Single replacements in a nanobody against Gp437

The starting design was a 112-residue nanobody (VHH): EVQLVESGGGLVQAGGSLRLSCVASGIIVSTNVLAWYRQPPGNERDWVATIFQSITLYADSVKGRFTVSRDNAKNTLYLQMNSLEPEDTATYYCWDQDTRIWGQGTLVTVSS

Its target was Gp437, possibly a single domain of the protein: MHYEETKKDLFTLPTDYVLAHCIATDARMGAGIAVEFAKRYGGLRPKLQNMDLAIGDVILYKKNILTHQVLNLITKKYSTGKPTRDSFNQTILNLKKVVLENNIKKIGMPLIGSGLDRLSWSESRNFIQETFKDIDVEIIVCKL

All structures and binding outcomes here were computed, and experiments might show something different. Residues are numbered sequentially along each chain, without an antibody numbering scheme.

The nanobody sat mainly on a helical face of the target. In CDR2, F52 lay against target L93, K96 and K97, and Q53 hydrogen-bonded to target K96. Binder I55 and L57 shared target L93 and F127, with I55 also reaching target T131 and L57 reaching target N89 and Q90. V33 in CDR1 rested on target N94 and K97, while framework W47 met target D86 and hydrogen-bonded to target Q90.

CDR3 made the charged contacts. Binder D98 paired with target K97, and binder R100 with target D52 and D57, in a neighboring loop and strand. Binder Q97 lay across target G56 and N94 and hydrogen-bonded to target D57. Each mutant was made from, and compared with, the best design at that point, called the parent.

Mutant 1. The predicted change in binding for T50G, in CDR2, was a decrease. Threonine had grazed target Q90 and L93, whereas glycine kept only a marginal contact with Q90. Binder W47 also lost its packing against target Q90, although binder Q97 gained a hydrogen bond to the backbone of target I55. The threonine may have helped support the side chains around it, and it was retained.

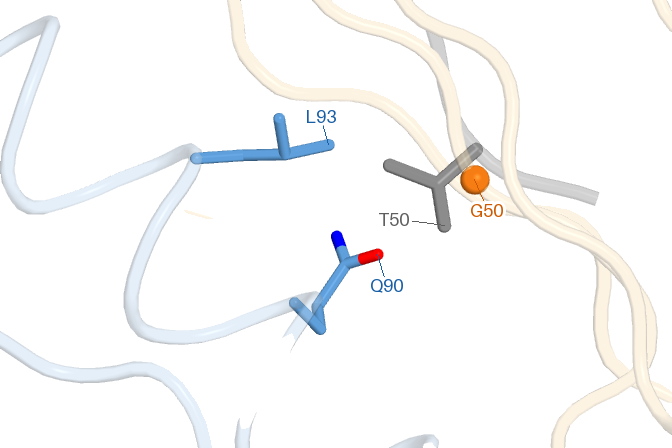
T50G near target Q90 and L93, with the old side chain in gray, the new residue in orange and target residues in blue. Each close-up shows one of several predicted models, with close polar atoms joined by dashes; the discussion ignores those that don't recur across predictions.

Mutant 2. Given I55H in CDR2, the nanobody was expected to surpass the parent in binding. Histidine kept the isoleucine's contacts with target L93 and T131, gave up target F127 and added a hydrogen bond to target K96. A ring that can both pack and accept a hydrogen bond probably suited this border between nonpolar surface and a lysine. I55H was carried forward.

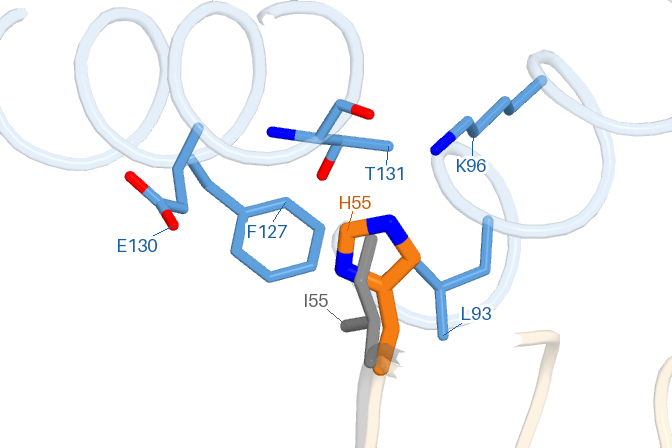
I55H among target L93, K96, F127, E130 and T131.

Mutant 3. With Q97R in CDR3, the binder was predicted to hold the target more tightly. Arginine still lay across target G56 and N94, but the hydrogen bond to target D57 became a salt bridge, and new hydrogen bonds reached the backbone of target I55 and G56. Elsewhere, binder T50 gained a hydrogen bond to target Q90, while binder V33 and F52 lost their packing against target N94 and L93, respectively. The added charge and backbone bonds seemed to outweigh those losses, and I55H/Q97R became the parent.

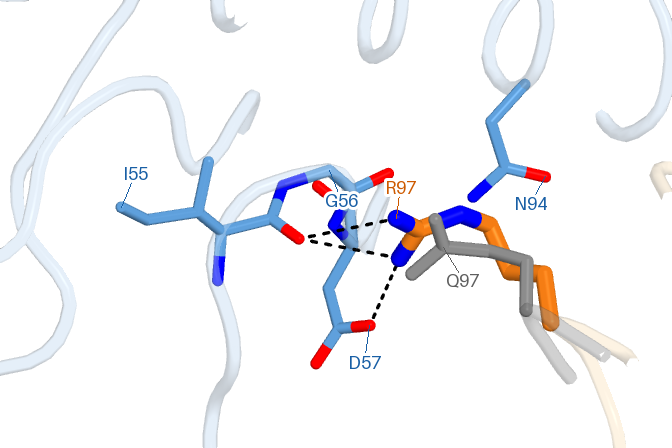
Q97R beside target I55, G56, D57 and N94.

Mutant 4. For R97K, the computed change in binding was a large decrease. Arginine had engaged target D57 and the adjacent backbone together, but the lysine mutant could not be placed reliably on the target. Positive charge alone appeared insufficient, perhaps because a single amine cannot span as many partners as a broad guanidinium group. R97 stayed.

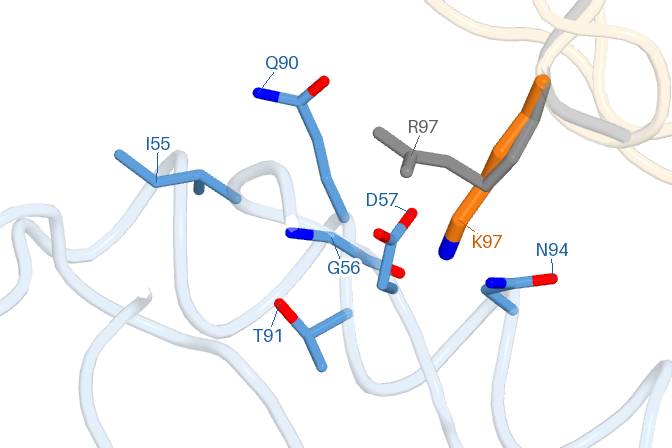
R97K laid onto the parent's pose, with target I55, G56, D57, Q90, T91 and N94.

Mutant 5. Given R100Q in CDR3, binding was expected to fall far short of the parent's. Arginine had formed salt bridges with target D52 and D57 and a hydrogen bond to the D52 backbone. No trustworthy binding geometry emerged for the mutant. A shorter, neutral side chain presumably could not hold this pair of acids, and R100 was kept.

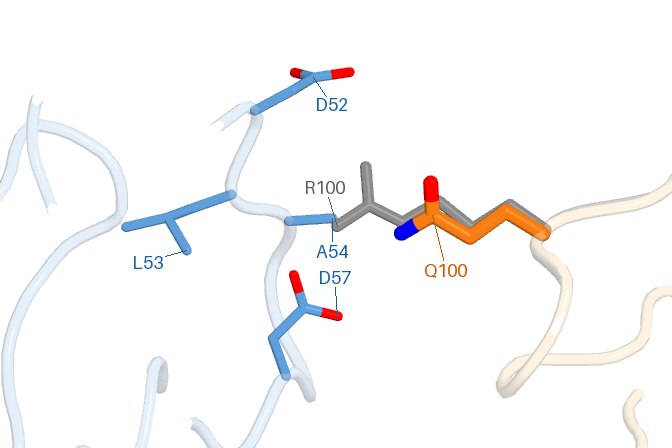
R100Q superimposed on the parent's pose, with target D52, L53, A54 and D57.

Mutant 6. With D98R in CDR3, the nanobody was predicted to bind far more loosely. Aspartate had paired with target K97, despite lying near the like charge of target E101. The mutant's placement was uncertain. Reversing the charge would remove that salt bridge and put a cation beside the lysine, which likely cost more than any attraction to E101 could repay. D98 remained.

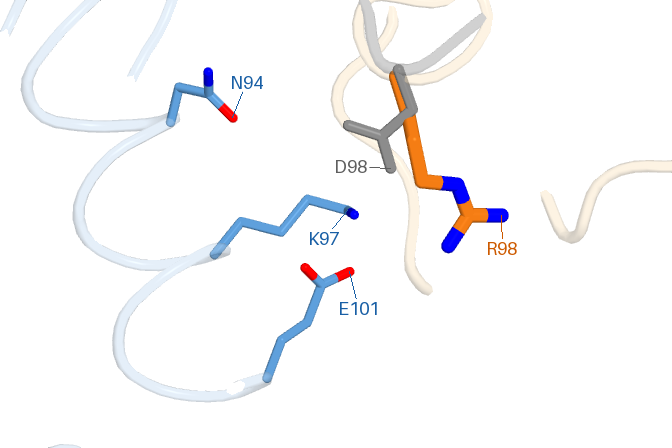
D98R overlaid on the parent's pose, with target N94, K97 and E101.

Mutant 7. The modelled effect of T50Y was a large drop in binding. In this parent, threonine hydrogen-bonded to target Q90, but no dependable complex was obtained with tyrosine. The bulky ring may not have fitted the space facing the target helix. The parent was unchanged.

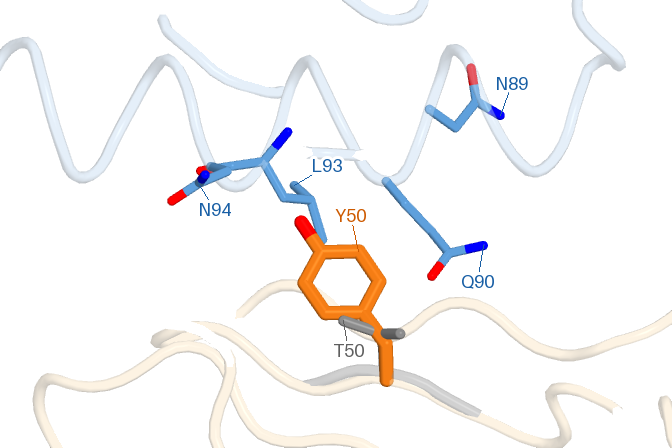
T50Y laid onto the parent's pose, with target N89, Q90, L93 and N94.

Mutant 8. Given V33I in CDR1, the mutant was expected to bind better than the parent. Valine had been resting on target K97 alone, and isoleucine reached target N94 as well. Binder F52 also regained target L93, although binder W47 and T50 lost their hydrogen bonds to target Q90. The extra carbon plausibly filled a small gap against the helix. V33I/I55H/Q97R became the parent.

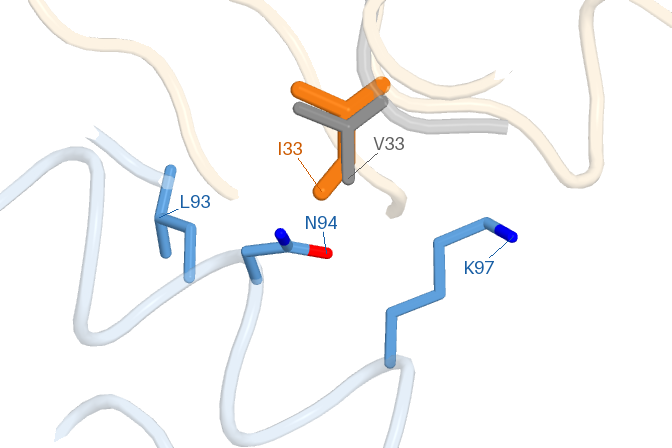
V33I against target L93, N94 and K97.

Mutant 9. With R97L, the binder's predicted hold on the target was much weaker. Leucine preserved the packing against target G56 and N94 and added target Q90, but lost the salt bridge to target D57 and the bond to the target I55 backbone. Binder T50 recovered its hydrogen bond to target Q90, while binder W47 stopped packing there. Nonpolar contact apparently could not replace arginine's polar bonds, so R97 was retained.

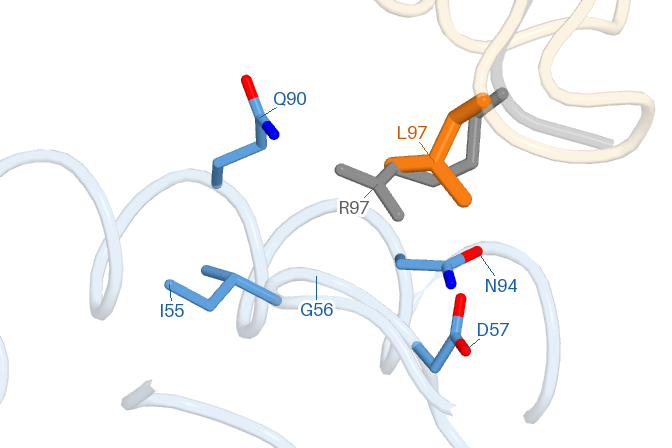
R97L with target I55, G56, D57, Q90 and N94.

Mutant 10. The predicted change for I33G was a steep decrease in binding. Isoleucine had covered target N94 and K97, and the glycine mutant had no convincing position on the target. Removing the side chain probably left a cavity and may have loosened CDR1, consistent with the earlier gain from enlarging valine. I33 stayed.

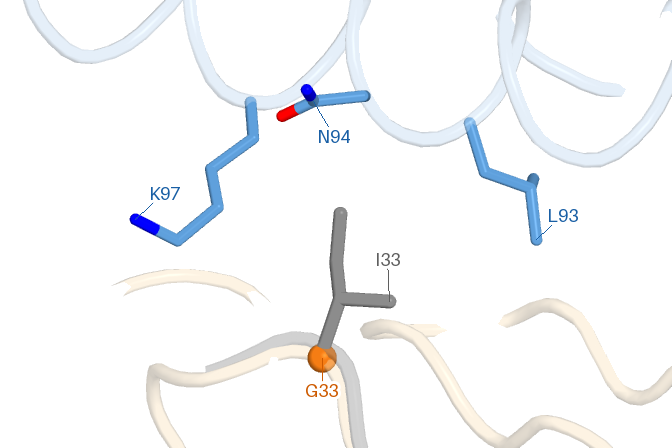
I33G superimposed on the parent's pose, with target L93, N94 and K97.

Mutant 11. Given R100K, the mutant was expected to fall short of the parent in binding. Lysine kept the salt bridge to target D57 but lost both the salt bridge and the backbone hydrogen bond to target D52. Binder R97 also lost its own bridge to target D57. Charge seemed to count, since lysine cost less than glutamine had in an earlier parent, but only arginine joined both acids. R100 was kept.

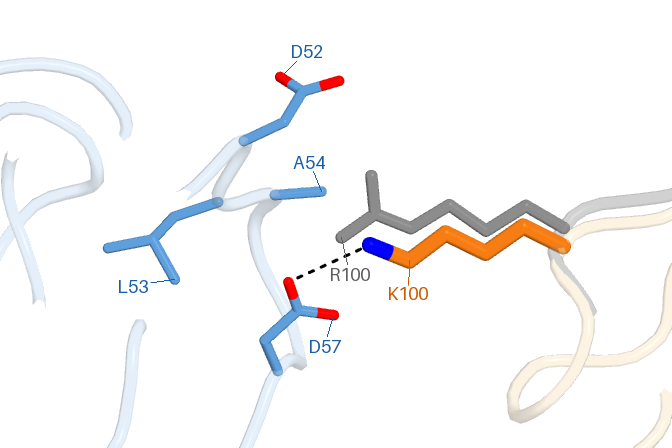
R100K beside target D52, L53, A54 and D57.

Mutant 12. With N32S in CDR1, the nanobody was computed to bind more loosely. Asparagine and serine both only brushed target K97, so the contacts did not explain the decline. The replacement was dropped.

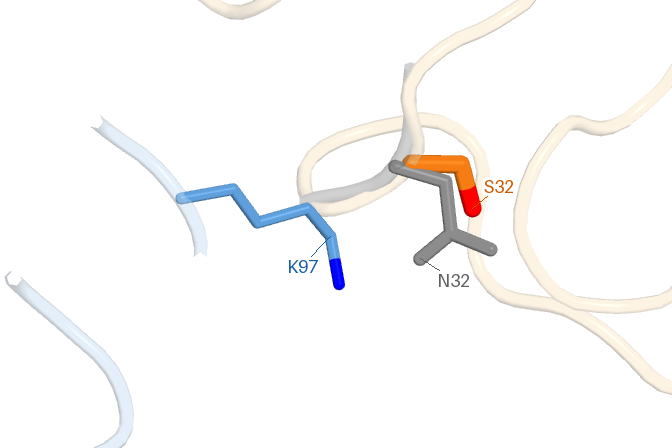
N32S near target K97.

Mutant 13. For F52I in CDR2, the predicted result was a large loss of binding. Phenylalanine had spread over target L93, K96 and K97, whereas the mutant's contacts could not be assigned with confidence. A broad, flat ring may cover the leucine and the lysines' hydrocarbon stems in a way that a smaller side chain cannot, even a hydrophobic one. F52 remained.

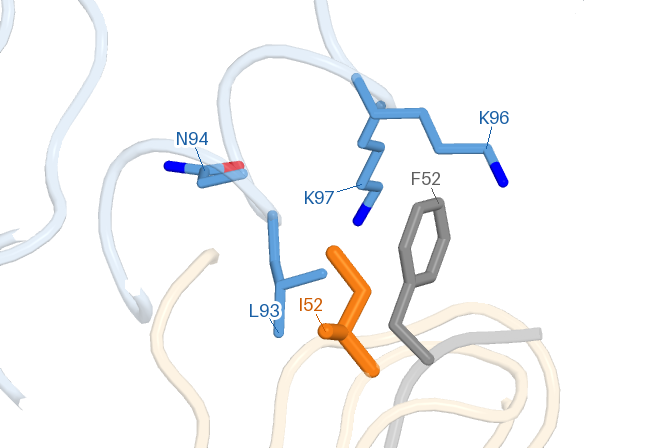
F52I overlaid on the parent's pose, with target L93, N94, K96 and K97.

Mutant 14. Given T50I, binding was expected to be weaker than the parent's. Threonine had only skimmed target Q90 and L93, while isoleucine made fuller contact with Q90, so lost packing was no obvious explanation. Together with the glycine and tyrosine results, this suggested a preference for a small polar side chain. T50 was retained.

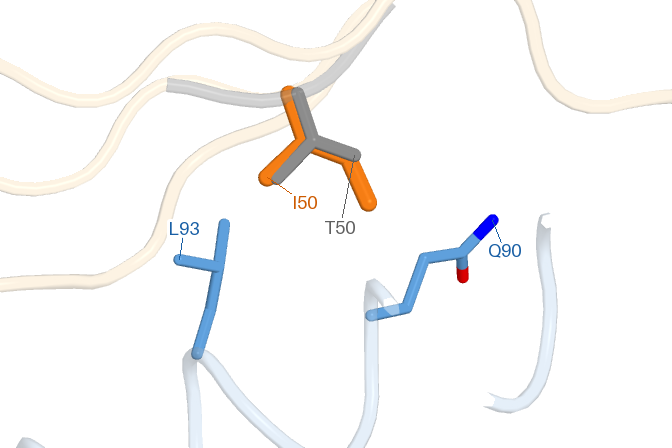
T50I next to target Q90 and L93.

Mutant 15. With N32K, the nanobody was predicted to bind about as well as the parent. Asparagine's faint contact with target K97 disappeared, and lysine found no consistent partner, possibly because it pointed into solvent. The parent was kept.

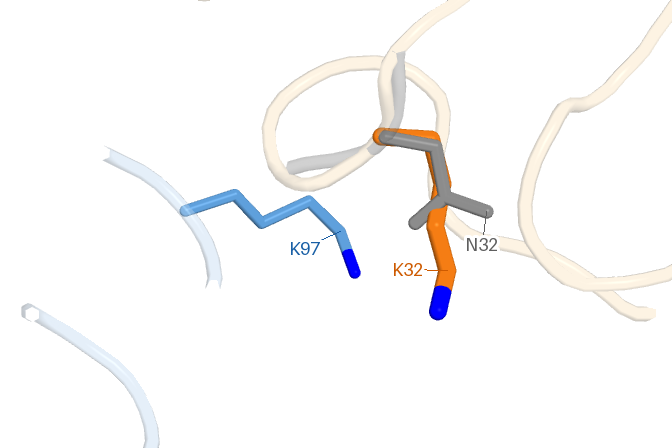
N32K near target K97.

Mutant 16. The computed change in binding for F52S was a large decrease. The ring that had covered target L93, K96 and K97 was gone, and the mutant could not be positioned reliably. As with isoleucine, the loss of a broad aromatic surface was the likely cause. F52 stayed.

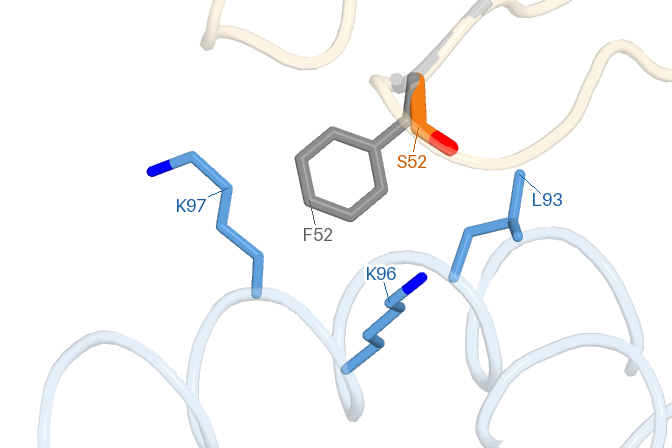
F52S laid onto the parent's pose, with target L93, K96 and K97.

The best design overall was V33I/I55H/Q97R, which had a confidently modelled interface and was predicted to bind far better than the start: EVQLVESGGGLVQAGGSLRLSCVASGIIVSTNILAWYRQPPGNERDWVATIFQSHTLYADSVKGRFTVSRDNAKNTLYLQMNSLEPEDTATYYCWDRDTRIWGQGTLVTVSS

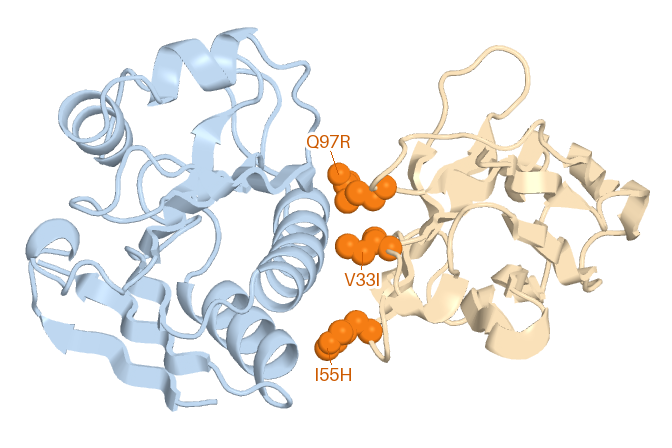
The final complex, with the target in pale blue, the binder in pale orange and the side chains of binder I33, H55 and R97 as orange spheres.

Against this target, the predictions favored arginine at binder positions 97 and 100, where it could bond to both the acidic patch of target D52 and D57 and the nearby backbone. They also favored aspartate at binder 98, facing target K97. On the helical face, they favored an aromatic ring at binder 52, isoleucine at 33 to cover target N94 and K97, and histidine at 55 to combine packing with a hydrogen bond to target K96. In the final complex, that histidine also bonded to the backbone of target T131. Binder W47, Q53 and L57 contributed contacts but were never varied.

The largest predicted losses came from replacing binder R97 with lysine or leucine, neutralizing R100, reversing the charge of D98, removing the F52 ring or the I33 side chain, and putting tyrosine at 50. Lysine at 100 and glycine or isoleucine at 50 were also disfavored. Binder position 32 tolerated lysine but not serine, and neither offered a gain.